# Tuning a minibinder against an Slp family lipoprotein

The target is an Slp family lipoprotein from Nitrospirota.

Target sequence: MKRTYSITLTGFLCAVLSGCAPNAPFPPEVMEKVSPTFQFEAWRDAGPTNESGKSDAGIKVMLGGRIVQATKNGKGMVIVAEQLPIVNNPVYGPTEDVKRTGDHEFAFLYEGGLEPLDLMKGNRFIVVGTTTSRRPVLLNGIPKTEPFIIADCIHIWQTGGAEIAEFKEDAGGGYSPLPEKTHCVTKK

Starting minibinder: MSQEEYLAVVVEVLSEKLSEELGKKARYNPKGASSMPLEEEDTVTIGYSLRFEVDGDRLWVLAQAKFSKKTGKILKFKWMIIARR

Folding the sequences together gives this model.
């Protein structure tokens, strides 16, 4: 559901206002002006033309994903990722959804320090940032033009893609809280 | 050093530390993830999400190692067990 994120709204499609990101791990000021109507597939399919520079660039969005590659770029990091749906109250971050069609890859620039454990391939994350025109990135040394975001904040599950199910507790046991970090670019 | 060589160093160190911590021999399970190397002038820092087995239990271990580029030895090491079953 574009509004399946379990918002208790009165019996109509009023949940549209909050359907994008009700359980994000960010304070309200980070979430301000995040587009509630942004659709990844439509953004992906808009193409590299001026339409991204006219209609799809400059939109504040929140996306979930998992890291495919991280590369140092000047003072920041360029991260190539596979988009994943954000689910309500995720235990270990965005999870792979049911069958999807097409390429779900995108990239973003985070202009700040990230820790080594933030940069493991497979880490799940939620990023808030602003769309730009598509940009070429090197993926394993091969150029690929990606839908692109300049990140404001990122929340990362430092798991390397591991899931708690691999380590199911005995009856009645538990597990340590997942290692998580939130980073935001410092702005003046 | 190659990523495989860095990993081998960490696995050796973690096997020893886990065995000491838990009082039983820890065995590496070659399944996990590492970060890109974060390089500085004389060092490289890498994060790891690794699997071990101890006494029939599976362990999930996170670690971060800073290596000397000159010697390949660990200069700084942090680790923690995230889960055991």
């Amino acid at each position: 559901m574009k509004r399946t994120y379990s918002i208790t709204l009165t019996g109509f499609l009023c949940a549209v206002l909050s359907g994008c990101a009700p359980n994000a791990p960010f304070p309200p000021e980070v979430m301000e002006k995040v587009s509630p109507t942004f659709q990844f597939e439509a953004w992906r399919d808009a193409g590299p033309t001026n339409e991204s520079g006219k209609s799809d660039a400059g939109i504040k969005v929140m996306l979930g994903g998992r890291i495919v590659q991280a590369t140092k770029n000047g003072k920041g990091m360029v991260i190539v990722a596979e988009q994943l749906p954000i689910v309500n109250n995720p235990v270990y971050g965005p999870t792979e959804d049911v069958k999807r069609t097409g390429d779900h890859e995108f990239a973003f620039l985070y202009e700040g320090g990230l820790e080594p454990l933030d940069l493991m391939k497979g880490n799940r994350f939620i990023v808030v940032g602003t769309t730009t025109s598509r940009r070429p990135v090197l993926l394993n040394g091969i150029p690929k033009t990606e839908p692109f975001i300049i990140a404001d904040c990122i929340h990362i599950w430092q798991t390397g893609g591991a899931e708690i199910a691999e380590f199911k507790e005995d009856a009645g046991g538990g597990y340590s809280p997942l290692p998580e970090k939130t980073h935001c670019v410092t702005k003046k | 050093m190659s990523q495989e060589e860095y990993l081998a160093v960490v696995v050796e160190v973690l096997s020893e530390k886990l065995s000491e911590e838990l009082g039983k021999k820890a065995r590496y399970n070659p399944k996990g993830a590492s970060s890109m190397p974060l390089e500085e002038e004389d060092t490289v820092t890498i994060g790891y999400s690794l699997r071990f087995e101890v006494d029939g239990d599976r362990l999930w271990v996170l670690a971060q190692a800073k290596f000397s580029k000159k010697t390949g030895k660990i200069l700084k090491f942090k680790w923690m067990i995230i889960a055991r079953r």

Every structure and binding outcome here is a computed prediction, not a laboratory measurement.

## 1. S34F

Problem: Binder S34, on strand 1, only grazes target M120 and K121. Is S34F neutral for predicted binding?

Solution: No, it's detrimental. The phenylalanine merely brushes target M120, while binder R58 and R85 lose target F167 and binder W60 loses target I164. The ring seems to disturb the fit without adding useful packing. The starting design remains the reference, the best so far, on which the next mutant is built.

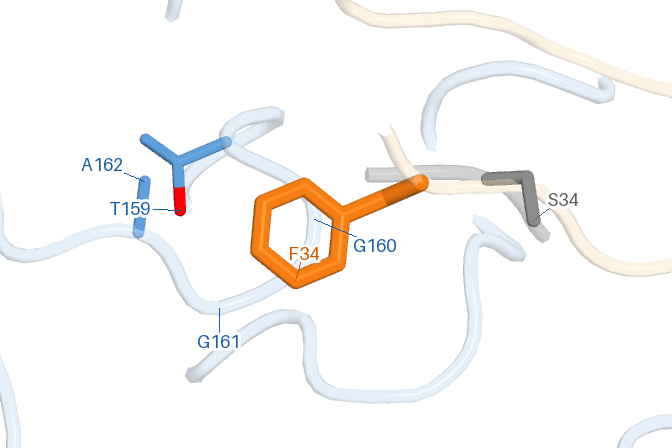
S34F near target T159, G160 and A162, with the old binder overlaid on the new pose (old side chain gray, new orange, target blue). Here and below, any dashes link polar atoms that lie close in one sampled model; the text follows the consensus of the predictions, so the two can differ.

## 2. K31N

Problem: Binder K31 sits in a loop, with no lasting hold on the target. Does predicted binding rise after K31N?

Solution: No, it falls, and the swap is dropped. The asparagine finds no partner either. Binder R58 and R85 come away from target F167, but the local contacts don't explain why.

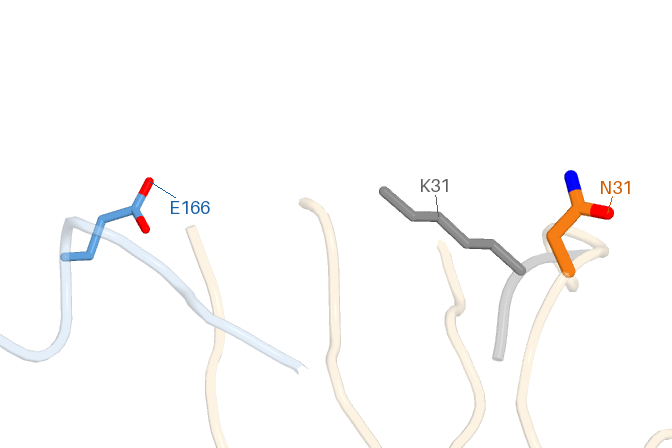
K31N, shown with target E166.

## 3. L62W

Problem: Binder L62, on strand 3, rests against target P179. What does L62W do to the modelled interaction?

Solution: It loosens it greatly, so leucine stays. The mutant cannot be placed reliably on the target, perhaps because tryptophan is too bulky for this spot.

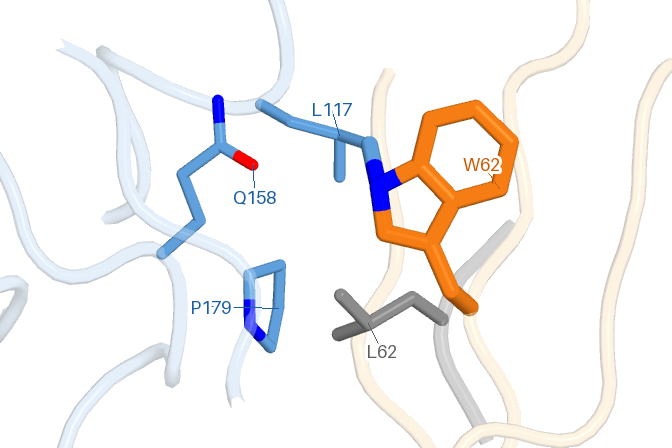
L62W beside target L117, Q158 and P179.

## 4. M36D

Problem: Binder M36, on strand 1, lies against target A70, M77 and L119. What's the binding verdict on M36D?

Solution: Favorable: predicted binding is far stronger, and this mutant becomes the reference. The aspartate hydrogen-bonds to the backbone of target A70 and forms a salt bridge with target K121. Nearby, the backbones of binder S34 and target K121 pair up, the binder's E39 backbone bonds to target K72, and binder L38 reaches target M77. Binder R58 and W60 lose some packing, but better anchoring of strand 1 likely outweighs that.

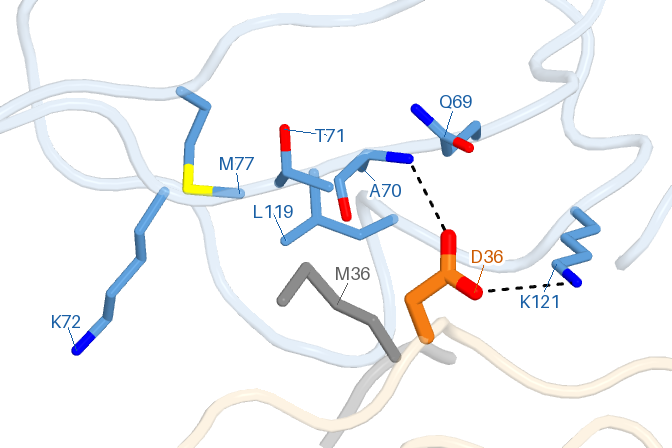
M36D among target A70, K72, M77, L119 and K121.

## 5. S35Q+R58F

Problem: Binder S35, on strand 1, touches target L119 and M120. Binder R58, on strand 3, hydrogen-bonds to the backbone of target E166. Is S35Q+R58F neutral for predicted binding?

Solution: No, it's highly detrimental, and both swaps are discarded. No dependable bound arrangement emerges. Glutamine may crowd a snug site, and phenylalanine cannot supply arginine's hydrogen bond, but their effects can't be separated.

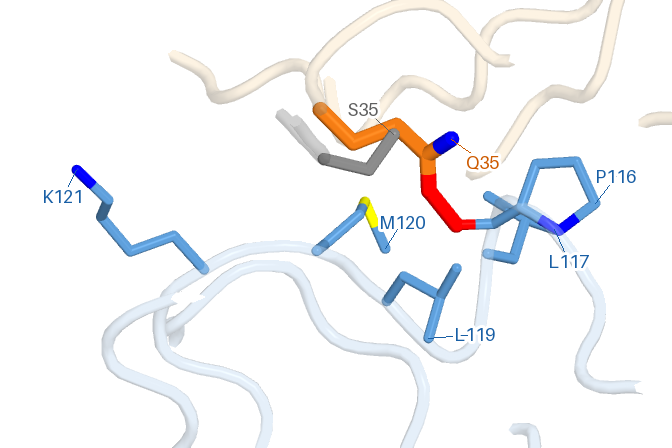
S35Q near target P116, L119, M120 and K121.

## 6. D36M+W60R

Problem: Binder D36 bonds to target A70 and K121, while binder W60, on strand 3, covers target T159, A162, F167 and L178. Does predicted binding rise after D36M+W60R?

Solution: Yes, it rises, making this the new reference. The binder shifts: R60 forms a salt bridge with target E166, and the restored methionine meets target A70, P116, L119 and M120. Binder S49 and Q64 gain hydrogen bonds to the target's G160 backbone and E115, respectively, while the backbone pairing with target K121 goes.

Because D36M undoes the earlier swap, only W60R separates this mutant from the start, so it accounts for the gain over that design. Arginine's attraction to the acidic target E166 plausibly favors the new placement.

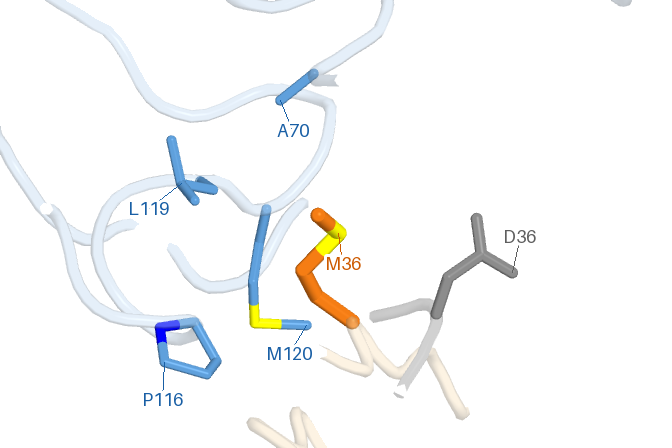
D36M with target A70, P116, L119 and M120, the old binder overlaid on the new pose.

## 7. M36E

Problem: Binder M36 now nestles against target A70, P116, L119 and M120. What does M36E do to the modelled interaction?

Solution: It loosens it, so methionine stays. Glutamate makes no stable contact, binder L38 leaves target L119, and binder E40 loses its salt bridge to target K72. Aspartate helps in mutant 4, but that is a shorter side chain in a different pose, with polar partners. Here the charge apparently costs hydrophobic packing and earns no bond in return.

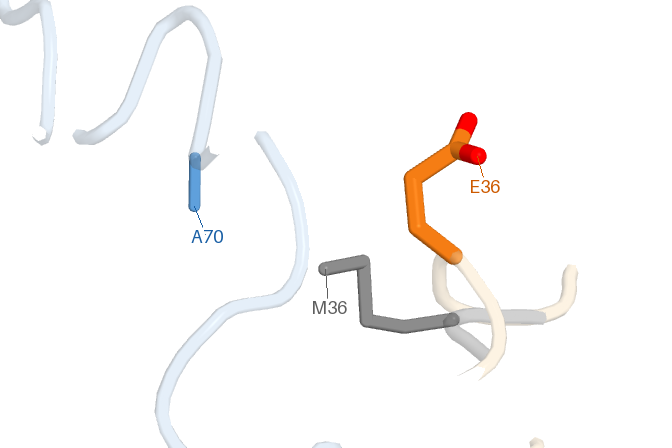
M36E with target A70, the old binder overlaid on the new pose.

## 8. S49Y

Problem: Binder S49, on strand 2, touches target M120 and G160 and hydrogen-bonds to the latter's backbone. What's the binding verdict on S49Y?

Solution: Unfavorable: predicted binding is far weaker, and serine is kept. Tyrosine lies along target T159, G160 and A162 without that hydrogen bond, and binder M36 loses target A70, P116 and L119. The large ring probably levers strand 1 off its hydrophobic patch.

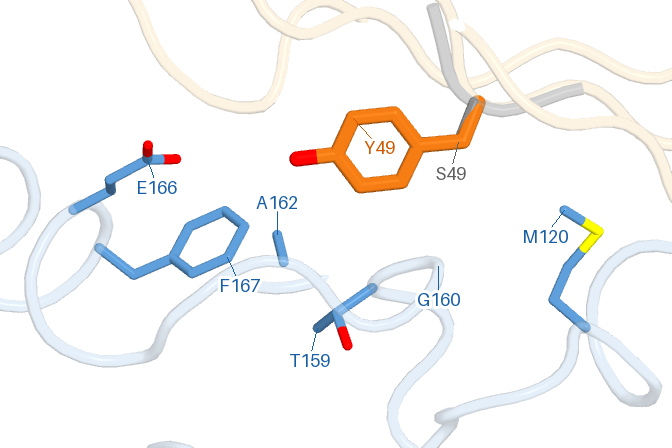
S49Y near target M120, T159, G160 and A162.

## 9. R84N

Problem: Binder R84, on strand 4, just skims target D170. Is R84N neutral for predicted binding?

Solution: Yes, neutral, and the reference is unchanged. Asparagine has no persistent contact, suggesting that the arginine contributes little despite the opposite charge nearby.

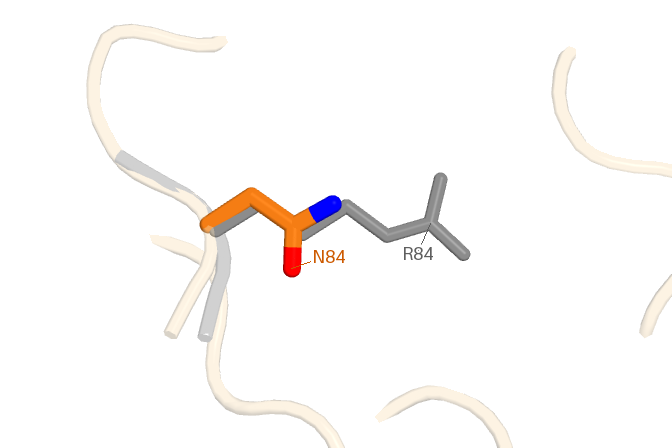
R84N, with no target residue near enough to draw.

## 10. E20K

Problem: Binder E20, in helix 1, has no regular contact with the target. Does predicted binding rise after E20K?

Solution: No, it stays flat, and the swap is not adopted. Lysine doesn't engage the target either, which likely explains why the charge reversal is tolerated.

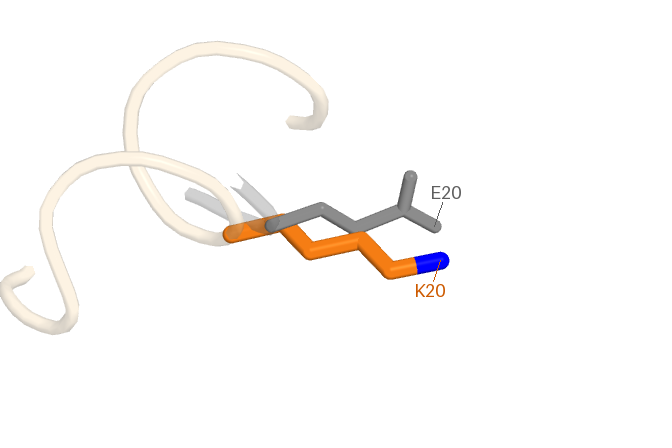
E20K, with no target residue within drawing range.

## 11. G47L+R60K

Problem: Binder G47, on strand 2, lightly brushes target P116, L117 and M120, and binder R60 pairs with target E166. What does G47L+R60K do to the modelled interaction?

Solution: It loosens it sharply, so the reference stands. The mutant has no trustworthy docked position. Leucine may not fit where glycine sits, and lysine keeps arginine's charge but changes its reach and bonding geometry. Either or both could be responsible.

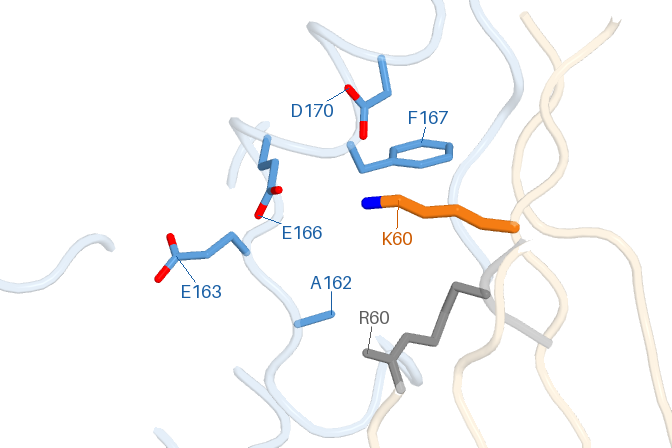
R60K near target A162, E163, E166 and F167.

## 12. L62F+K78H

Problem: Binder L62 now leans on target Q158, and binder K78, on strand 4, forms a salt bridge with target E115. What's the binding verdict on L62F+K78H?

Solution: Unfavorable: much weaker binding is predicted, and neither swap is kept. Phenylalanine reaches target L117, Q158, T159, G160 and P179, yet histidine loses the salt bridge, binder Q64 loses packing against target E115 and L117, and binder E39 releases target K72. Crowding, lost charge or both may be at fault. A side chain can touch more while the whole interface fares worse.

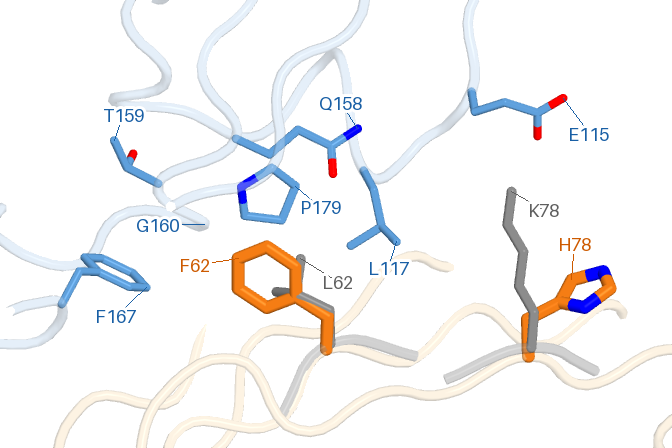
L62F+K78H with target E115, L117, Q158 and P179.

## 13. Y48R

Problem: Binder Y48, on strand 2, makes only glancing contact with target L117 and M120. Is Y48R neutral for predicted binding?

Solution: No, it's severely detrimental, and tyrosine stays. There is no reliable complex to show why. One possibility is that the ring supports the binder's own fold.

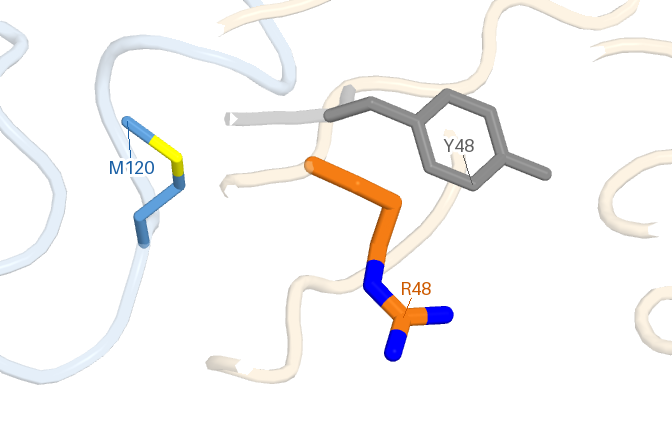
Y48R beside target M120.

## 14. R85F

Problem: Binder R85, at the end of strand 4, forms a salt bridge with target E169. Does predicted binding rise after R85F?

Solution: No, it stays about level, and the reference keeps arginine. Phenylalanine settles against target E166 instead. The salt bridge may be worth little, or the new packing may offset its loss.

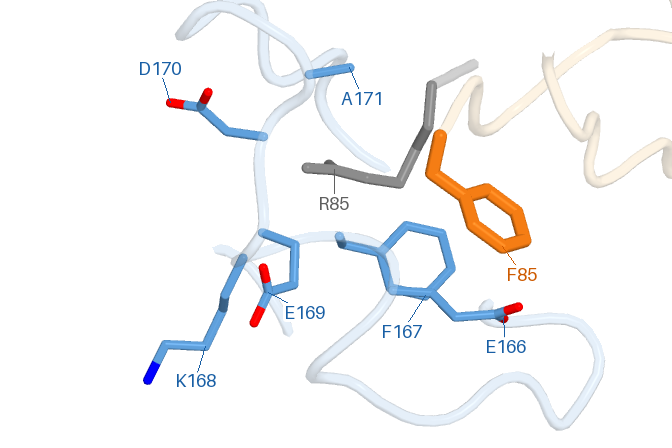
R85F near target E166, F167, K168 and E169.

## 15. L38F

Problem: Binder L38, on strand 1, sits against target P116 and L119. What does L38F do to the modelled interaction?

Solution: Nothing notable; the interaction holds, and so does the reference. The ring keeps both partners and adds target M77, L114 and E115, but binder Q64 loses its hydrogen bond and packing with that glutamate. The gains and losses seem to cancel.

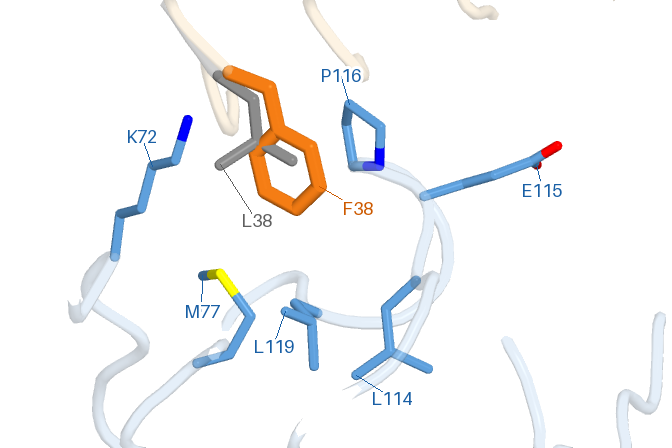
L38F among target M77, L114, E115, P116 and L119.

## 16. R51E+R85I

Problem: Binder R51, on strand 2, scarcely reaches target E166, while binder R85 pairs with target E169. What's the binding verdict on R51E+R85I?

Solution: Unfavorable: computed binding is far weaker, and the pair is rejected. Glutamate finds no partner, isoleucine only grazes target E163, and the binder shifts, pulling its M36 off target P116, L119 and M120. Since R85F is tolerated, repulsion between binder E51 and target E166 is a reasonable suspect, though neither swap is tested alone.

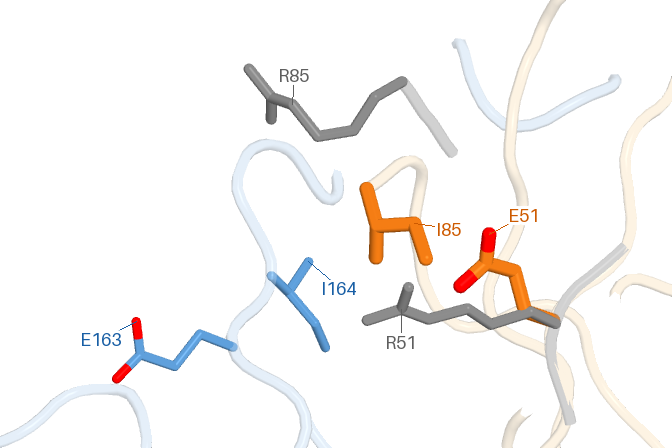
R51E+R85I with target E163 and I164, the old binder overlaid on the new pose.

## 17. M36Y+E40S

Problem: Binder M36 contacts target A70, P116, L119 and M120, and binder E40, in a loop, forms a salt bridge with target K72. Is M36Y+E40S neutral for predicted binding?

Solution: Yes, neutral, so the reference carries on. Tyrosine retains target A70, P116 and L119 and adds a hydrogen bond to the A70 backbone. Binder positions 39 and 40 both lose their bonds to target K72. The swaps may offset each other, or each may matter little.

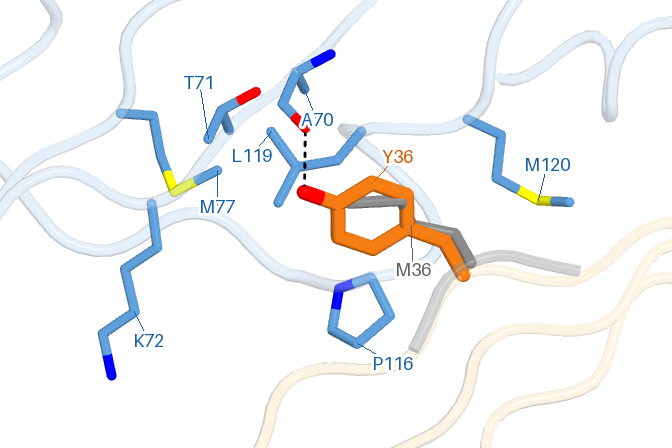
M36Y near target A70, K72, P116 and L119.

## 18. M36I+R60Y

Problem: Binder M36 covers the patch around target L119, and binder R60 pairs with target E166. Does predicted binding rise after M36I+R60Y?

Solution: No, it falls, and the reference is retained. Isoleucine touches only target A70 and M77, while tyrosine trades the salt bridge for packing against target A162 and I164. Bonds to target K72 and G160 also vanish. This fits a preference for arginine over an aromatic at binder position 60, but isoleucine may share the blame.

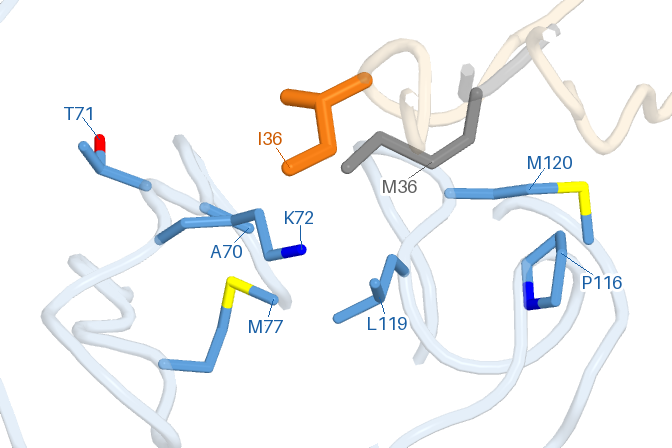
M36I near target A70, M77, P116 and L119.

## What this target wants from a binder

The best design is mutant 6, which is simply the starting binder with W60R. It has a confidently modelled interface and is predicted to bind far better than the start.

Final sequence: MSQEEYLAVVVEVLSEKLSEELGKKARYNPKGASSMPLEEEDTVTIGYSLRFEVDGDRLRVLAQAKFSKKTGKILKFKWMIIARR

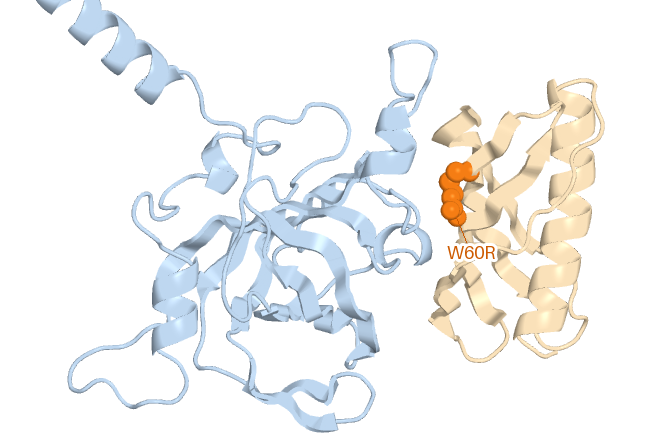
The whole final complex, with the target pale blue, the binder pale orange and its changed side chain, R60, as orange spheres.

The predictions favor hydrophobic cover for target A70, P116, L119 and M120, supplied by binder M36 and L38 with help from T45. Phenylalanine is tolerated at binder position 38, as is tyrosine at 36 alongside E40S. An acid at 36 helps only as aspartate in the W60 design, where it finds polar partners. On strand 4, binder M80, I82 and A83 cover a second patch around target F167, L178 and P179, although no swap tests them.

They also favor positive side chains facing the target's acids, above all binder R60 against target E166. Binder K78 and the polar Q64 engage target E115, and the small binder S49 bonds to the target's G160 backbone. The salt bridges from binder E40 and R85 appear more negotiable.

The predictions argue against large rings at binder positions 34, 49 and 62, glutamate at 36 alongside R60, and the swaps K31N and Y48R, which show that a residue with little target contact is not always free to change. Binder S35, G47, R51, R58 and K78 are altered only in pairs that fare much worse, so keeping them is prudent, though their individual importance remains unknown.